User: The target is a ferrochelatase from Flavobacteriia: MSKKTGVLIVNLGTPDSPSTSDVKRYLSEFLNDPRVIDINPIGRKVLVNGIIVPTRGPKSAKEYKKLFKIGNGASPLLTYGKNLLKLVREIGHKQFDVELAMRYGNPSMNSILEKMRLANYDQIIIFPLYPQYASATTGSIIEKAFKIISKWWVIPEIKVIGQFYDDFRYLDCVKKSSIII

The starting design is a 64-residue minibinder: SRRRRRRRRIAERLIEEGERTIRLIRELGDDDSSPERQTFIRILARPIAFVRLLLRIDEDDDDD

Backbone model:
Amino acid sequence: MSKKTGVLIVNLGTPDSPSTSDVKRYLSEFLNDPRVIDINPIGRKVLVNGIIVPTRGPKSAKEYKKLFKIGNGASPLLTYGKNLLKLVREIGHKQFDVELAMRYGNPSMNSILEKMRLANYDQIIIFPLYPQYASATTGSIIEKAFKIISKWWVIPEIKVIGQFYDDFRYLDCVKKSSIII
Amino acid sequence: SRRRRRRRRIAERLIEEGERTIRLIRELGDDDSSPERQTFIRILARPIAFVRLLLRIDEDDDDD
């Protein structure tokens, strides 16, 4: 029995623009992740929103302006992600669909997983784009994916690739095994 | 096959473009310890490594 399979590739993220407000929003989302700063939740929010983001935001925006200039006005991370998506679509031709989301910023995991929910996949594969597992990277992505998916009325089969270097061959095995019940 | 050669060319171009981008970021100079710059390089290096893995798998299959 053939399964309709969707693959969600997730990278860390990038600000929407190098403007100070967009960079502050990105930093607040990133640094308020308890897997990134592991202290009590109230202390973290006070530290990040009251001190780190206000003081680092303008400095970070200056760095992001330089990075976006290298990308001709767009984030090089987003541009490379789109090109990678094209390559992975060539690999998965007719066997699985593939989407790209960012853990922090856009395109958001919320928006892309909602798109995938509406596409009615039998199976969704969560593919954090990290060579090795780490709590603040792969763990954060997995946690967010489950928080979003746990609210769905119908939950398809969910698979997670914990580290892409060893687990990329899992996608190859899924292609072969999707023919078998 | 034609699809495999196309994939290989795309992958090689992506690796070159990604490594060039990292070099340009490092050549911004002055503050190699910038956490934003180092994080961005790390995040960009990951999909480049993935493309290298894809290319190596393709090369191994060629030996058949």

How does it sit?

Model: All structures and outcomes here are a structural model's predictions, plausible but untested by experiment. The binder has two helices joined by a loop. The first lies along target I70, Y80, L87 and E90. The second runs from target R56, S60 and E63, past L77 and Y80, to a hydrophobic patch around F127 and F164. This design is our initial baseline.

User: What does G18N/I48E do? Binder G18 grazes target Y80, and I48 rests against it.

Model: The variant ranks far lower. The model cannot place it with confidence, so there are no new contacts to interpret. Polar groups may suit this aromatic surface poorly.

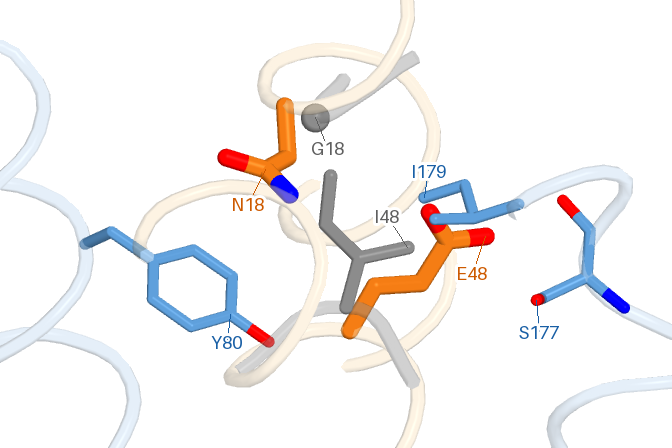
G18N/I48E near target Y80, with old side chains gray, new ones orange and target residues blue. Throughout, dashed lines are the polar contacts of just the one model drawn; the description keeps to bonds found in a majority of the models.

User: And R37V/F40H? R37 forms a salt bridge with target E63, while F40 sits against target Y64, L67, P76 and L77.

Model: This is predicted to weaken binding. Valine cannot keep the salt bridge, and histidine reaches only target Y64 and L67. Either loss could be responsible.

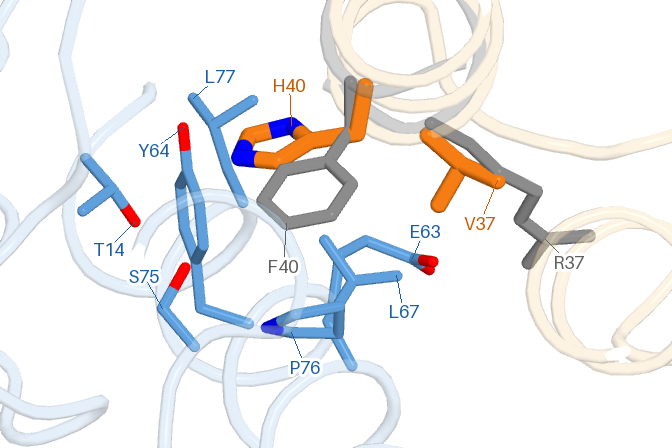
R37V/F40H beside target E63, Y64, L67, P76 and L77.

User: What about L24V/E36Q/R46H/L53Q? On the target, L24 touches I70, E36 bonds to R56 and S60, R46 meets Y130 and P131, and L53 meets Y165 and F168.

Model: It comes out behind in the prediction. V24 and H46 keep their neighbors, but Q36 loses the salt bridge to target R56 and contact with E63 and Y64, while Q53 loses target Y165. Thinner packing may be the cost.

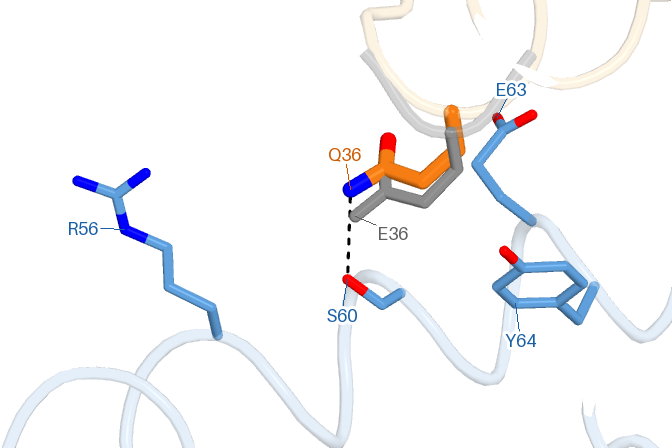
E36Q among target R56, S60, E63 and Y64.

User: How does G18M/I25W/P35Y/F40L fare? G18 and P35 only brush the target, I25 contacts its L67 and I70, and F40 spans its Y64-to-L77 patch.

Model: It ranks much lower. M18 and W25 add contact and Y35 finds no lasting partner, but L40 retains only target Y64, and binder I10 and L14 leave target L87. The added bulk may displace the first helix.

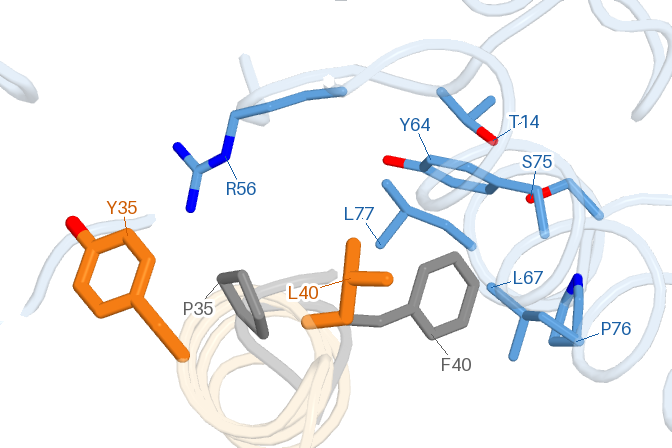
P35Y and F40L near target R56, Y64, L67 and L77.

User: What happens with I15M/S34R? I15 skims target Y80, and S34, in the loop, hydrogen-bonds to target E63.

Model: The pair is predicted to be very harmful. Neither new residue holds a contact, and the binder shifts position. Arginine does not pair with target E63, but the contacts leave so large a drop unexplained.

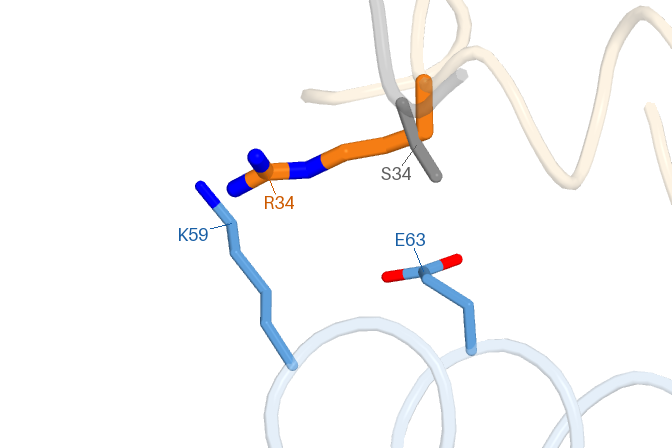
S34R near target K59 and E63.

User: And E36R/A49P? E36 pairs with target R56, and A49 lies just within reach of target F164.

Model: Predicted binding weakens sharply. R36 still bonds to target S60 but loses the salt bridge, and P49 meets target Y170 and V174. Like charges near target R56 could repel, and a mid-helix proline could distort the backbone.

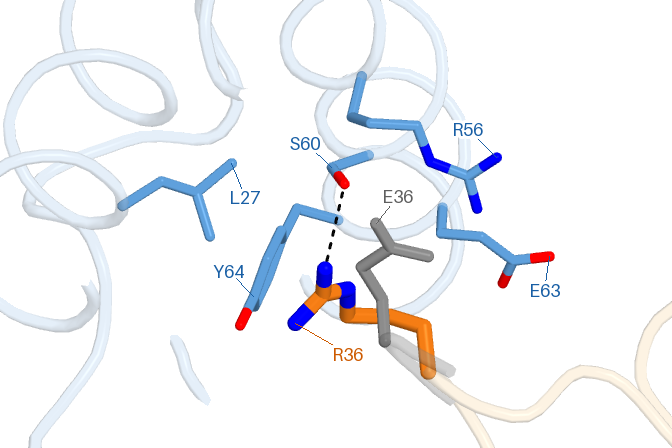
E36R beside target R56, S60, E63 and Y64.

User: What of L14T/L54V? L14 lies against target Y80, N83 and L87, and L54 against target L87, I91 and F168.

Model: This variant falls far behind in the prediction. Both shorter side chains lose target L87, and V54 also loses F168. Their shorter reach probably leaves hydrophobic surface uncovered, and both residues form helices less readily than leucine.

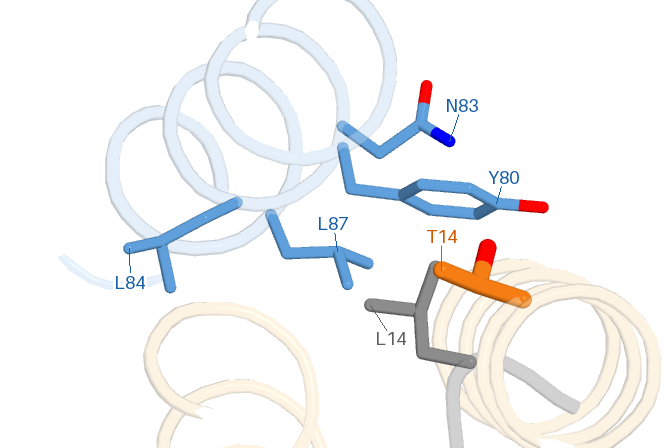
L14T with target Y80, N83, L84 and L87.

User: How about E36T/P47Q? E36 bonds to target R56 and S60, and P47 touches target Y80.

Model: It is predicted to strengthen binding greatly and becomes the baseline. T36 gives up the salt bridge but keeps target S60, E63 and Y64. Q47 stays against target Y80, and binder L44 gains target L77. Removing a proline may regularize the helix, though the substitutions' effects cannot be separated.

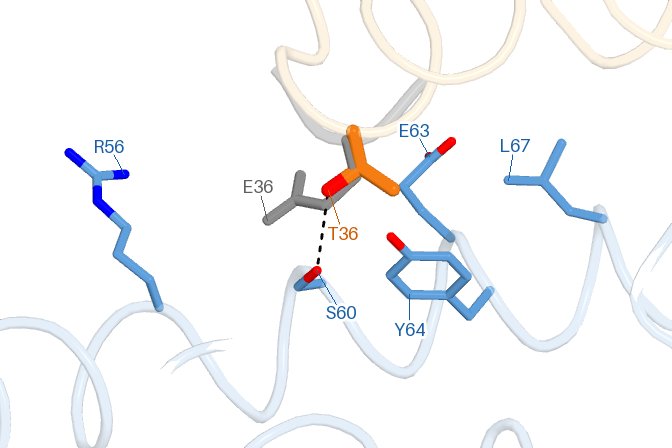
E36T facing target R56, S60, E63 and Y64.

User: What does R7Y/F40H/I43G/A45E do? On the target, R7 touches E90 and I91, F40 covers Y64 through L77, and I43 meets L12 and L77. A45 has no regular partner.

Model: It ranks higher, so these substitutions join the baseline. Y7 lies on target L87, I91 and G92, while E45 stays free. H40 hydrogen-bonds to target L77's backbone, and G43's backbone and R46 both bond to target N11. Losing the side chain at 43 may let the helix settle closer. F40H also appeared in a lower-ranking variant, so its companions evidently matter.

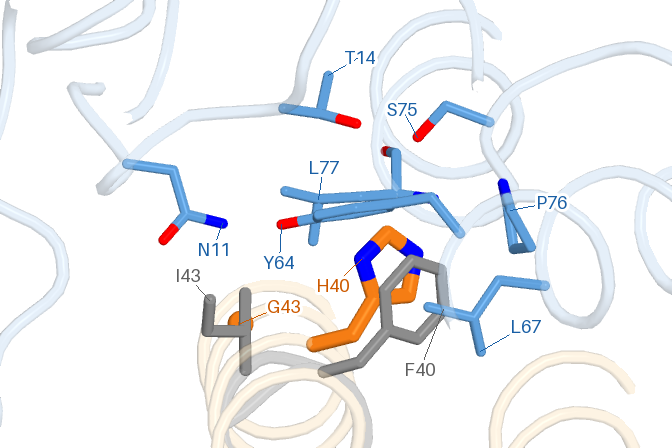
F40H/I43G near target N11, L67, P76 and L77.

User: And T36S/L53Y? T36 bonds to target S60, and L53 now touches target F127.

Model: The ranking hardly moves, and the baseline stays. Serine keeps the bond, suggesting a small hydroxyl side chain suffices there. Y53 trades target F127 for F164 and L171, perhaps an even exchange.

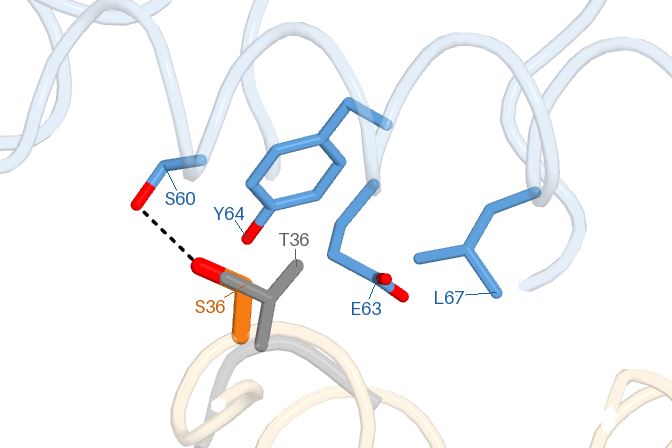
T36S beside target S60, E63 and Y64.

User: What about I10Y/S34Y? I10 contacts target L87 and I91, and S34 leans on target E63.

Model: They are predicted to be harmless, with no gain to carry forward. Y10 keeps target L87 and bonds to target N83's backbone. Y34 loses contact, so that loop contact appears dispensable.

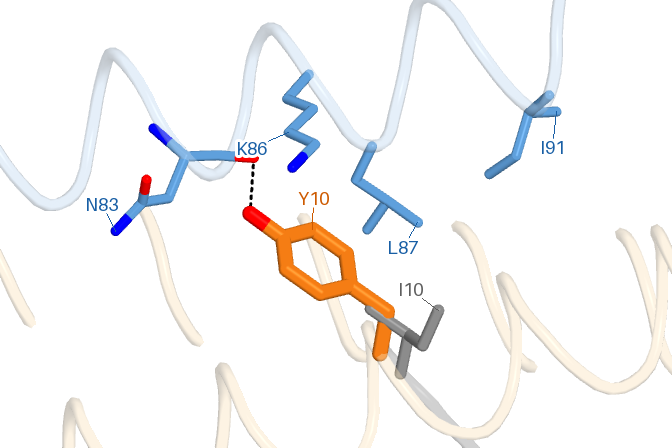
I10Y near target N83, L87 and I91.

User: How does G18A/Q47E fare? G18 is at the edge of target Y80, which Q47 touches while bonding to target L77's backbone.

Model: It comes out behind in the prediction. A18 presses against target Y80, and E47 exchanges target L77 for bonds to N11 and G81. Partly burying a charge may be costly, or even a methyl at 18 may crowd the interface.

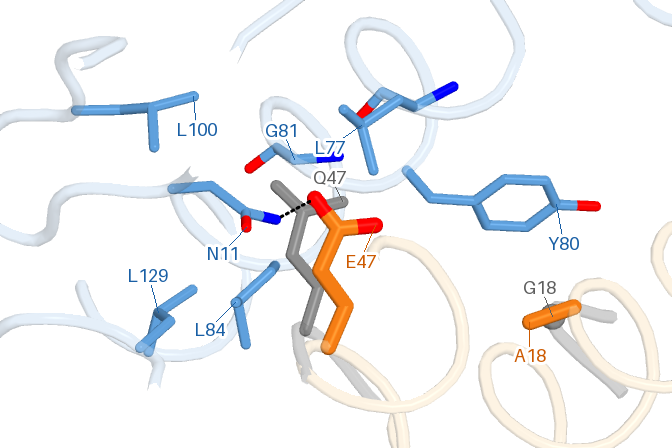
G18A/Q47E around target N11, L77, Y80 and G81.

User: And L14W/R46K/Q47M/V51Y? L14 and V51 share target L84, R46 bonds to target N11 and L129, and Q47 to target L77.

Model: This is predicted to weaken binding severely. W14 loses target L84 and its backbone bond to Y80, and K46 and M47 lose their predecessors' hydrogen bonds. M47 and Y51 touch more of the target, but two large rings near its L84 may overfill the space.

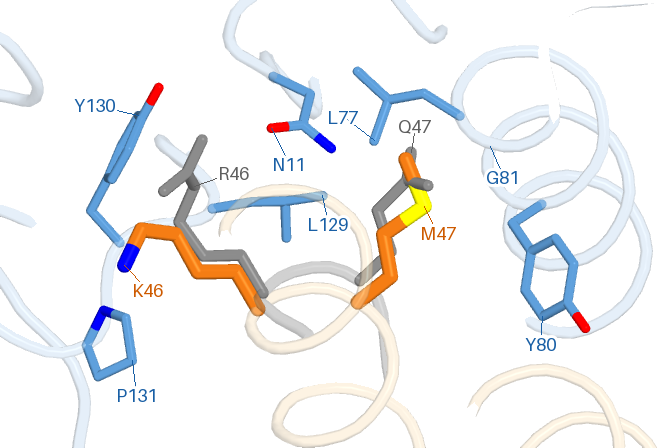
R46K/Q47M among target N11, L77, Y80, L129 and Y130.

User: What happens with R46A/I57L? R46 bonds to target N11 and L129, while I57 has no consistent contact.

Model: Predicted binding is essentially unchanged, as is the baseline. A46 merely touches target L129, and L57 reaches target L171 and K175. Either the arginine's bonds contribute little or the leucine compensates.

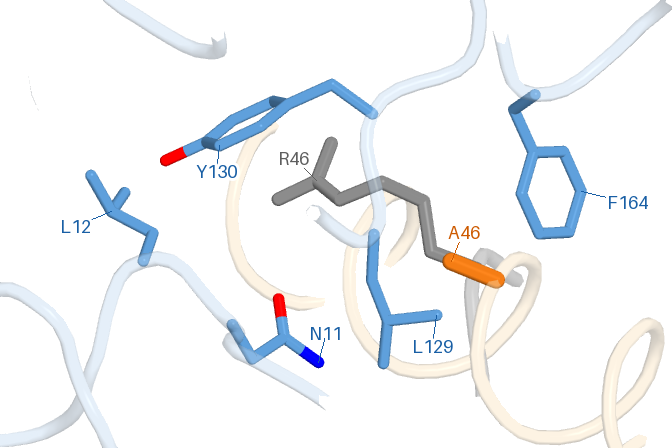
R46A beside target N11, L129 and Y130.

User: What of T36D/H40F/R46A/D58I? All four hydrogen-bond to the target: T36 to S60, H40 to L77, R46 to N11 and L129, and D58 to H93.

Model: It ranks about level and is not adopted. D36 keeps target S60 and pairs with R56. The other three lose their bonds, with F40 regaining target Y64, A46 touching L129 and Y130, and I58 meeting I91. Either ring seems acceptable at 40.

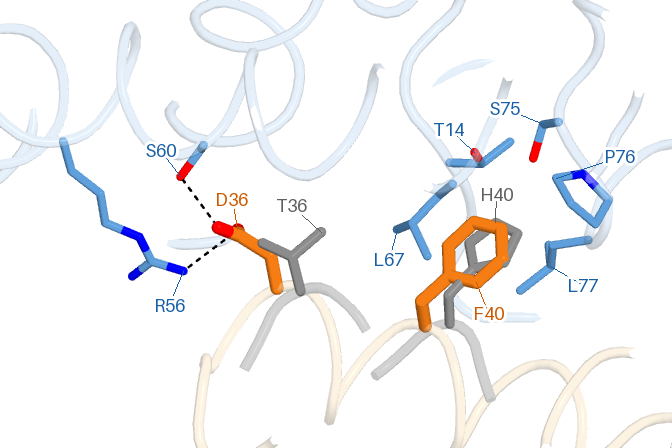
T36D/H40F near target R56, S60, L67 and L77.

User: And T36D/R46A/I57L/D60A? T36 and R46 make those same bonds, while binder I57 and D60 have no settled partners.

Model: The set is predicted to be harmless but no better, so the baseline holds. D36 bonds to target S60 without the salt bridge, L57 touches target V174, and A60 target K175. Alanine is again tolerated at 46, suggesting that arginine is optional.

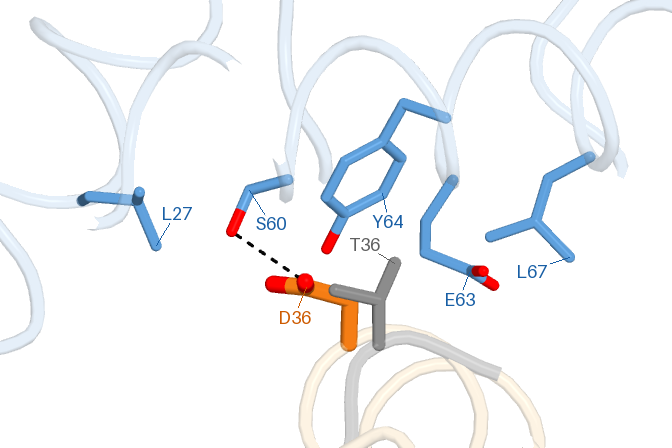
T36D next to target S60, E63 and Y64.

User: How about A11L/G18F/T39I/I57D? A11 touches target L87, G18 and T39 graze target Y80 and L12 respectively, and I57 is free.

Model: It ranks far lower. L11 adds target I91, I39 stays marginal, and D57 forms a salt bridge with target K175. F18 takes up target Y80 as binder L14 loses it, suggesting that bulk at 18 pushes the helix away.

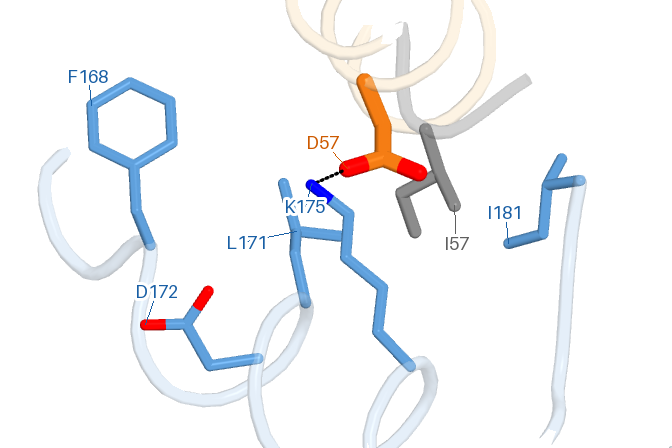
I57D near target L171 and K175.

User: Which design is best overall, and what does this target want?

Model: The best is the baseline carrying R7Y/E36T/F40H/I43G/A45E/P47Q, which ranks far above the start and has a confidently predicted interface: SRRRRRYRRIAERLIEEGERTIRLIRELGDDDSSPTRQTHIRGLERQIAFVRLLLRIDEDDDDD

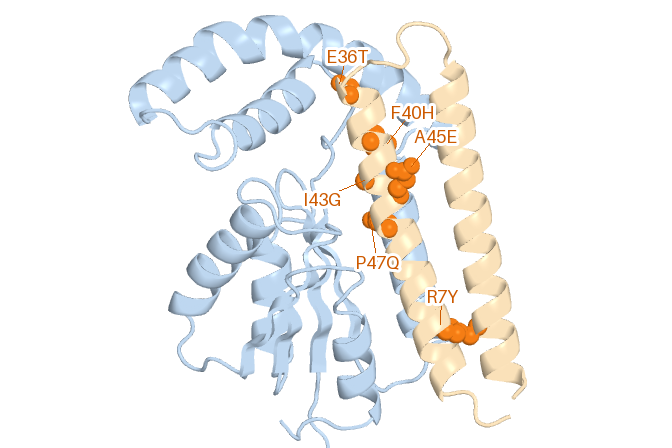
The final complex, with the target pale blue, the binder pale orange and side chains that differ from the start as orange spheres.

The predictions favor close hydrophobic packing around target Y80, L84 and L87, supplied by binder L14, L44, I48 and V51. Binder F50 sits among target F127, L129 and F164, and L24, I25 and L28 cover target I70, although several of these positions are never varied.

They also favor a short hydrogen-bonding residue at binder 36 for target S60, a ring at 40 over target L67, P76 and L77, and neutral glutamine at 47. Y7 and G43 belong to a helpful set, and R37 keeps its salt bridge to target E63. Positions 10, 46, 53 and 57 allow some variety.

Keep glycine at binder 18, since every variant replacing it ranks lower, albeit always with other substitutions. With the same caveat, avoid proline within the second helix, arginine at 36, acidic residues at 47 or 48, large rings at 14 and 51, and shortening L14 and L54.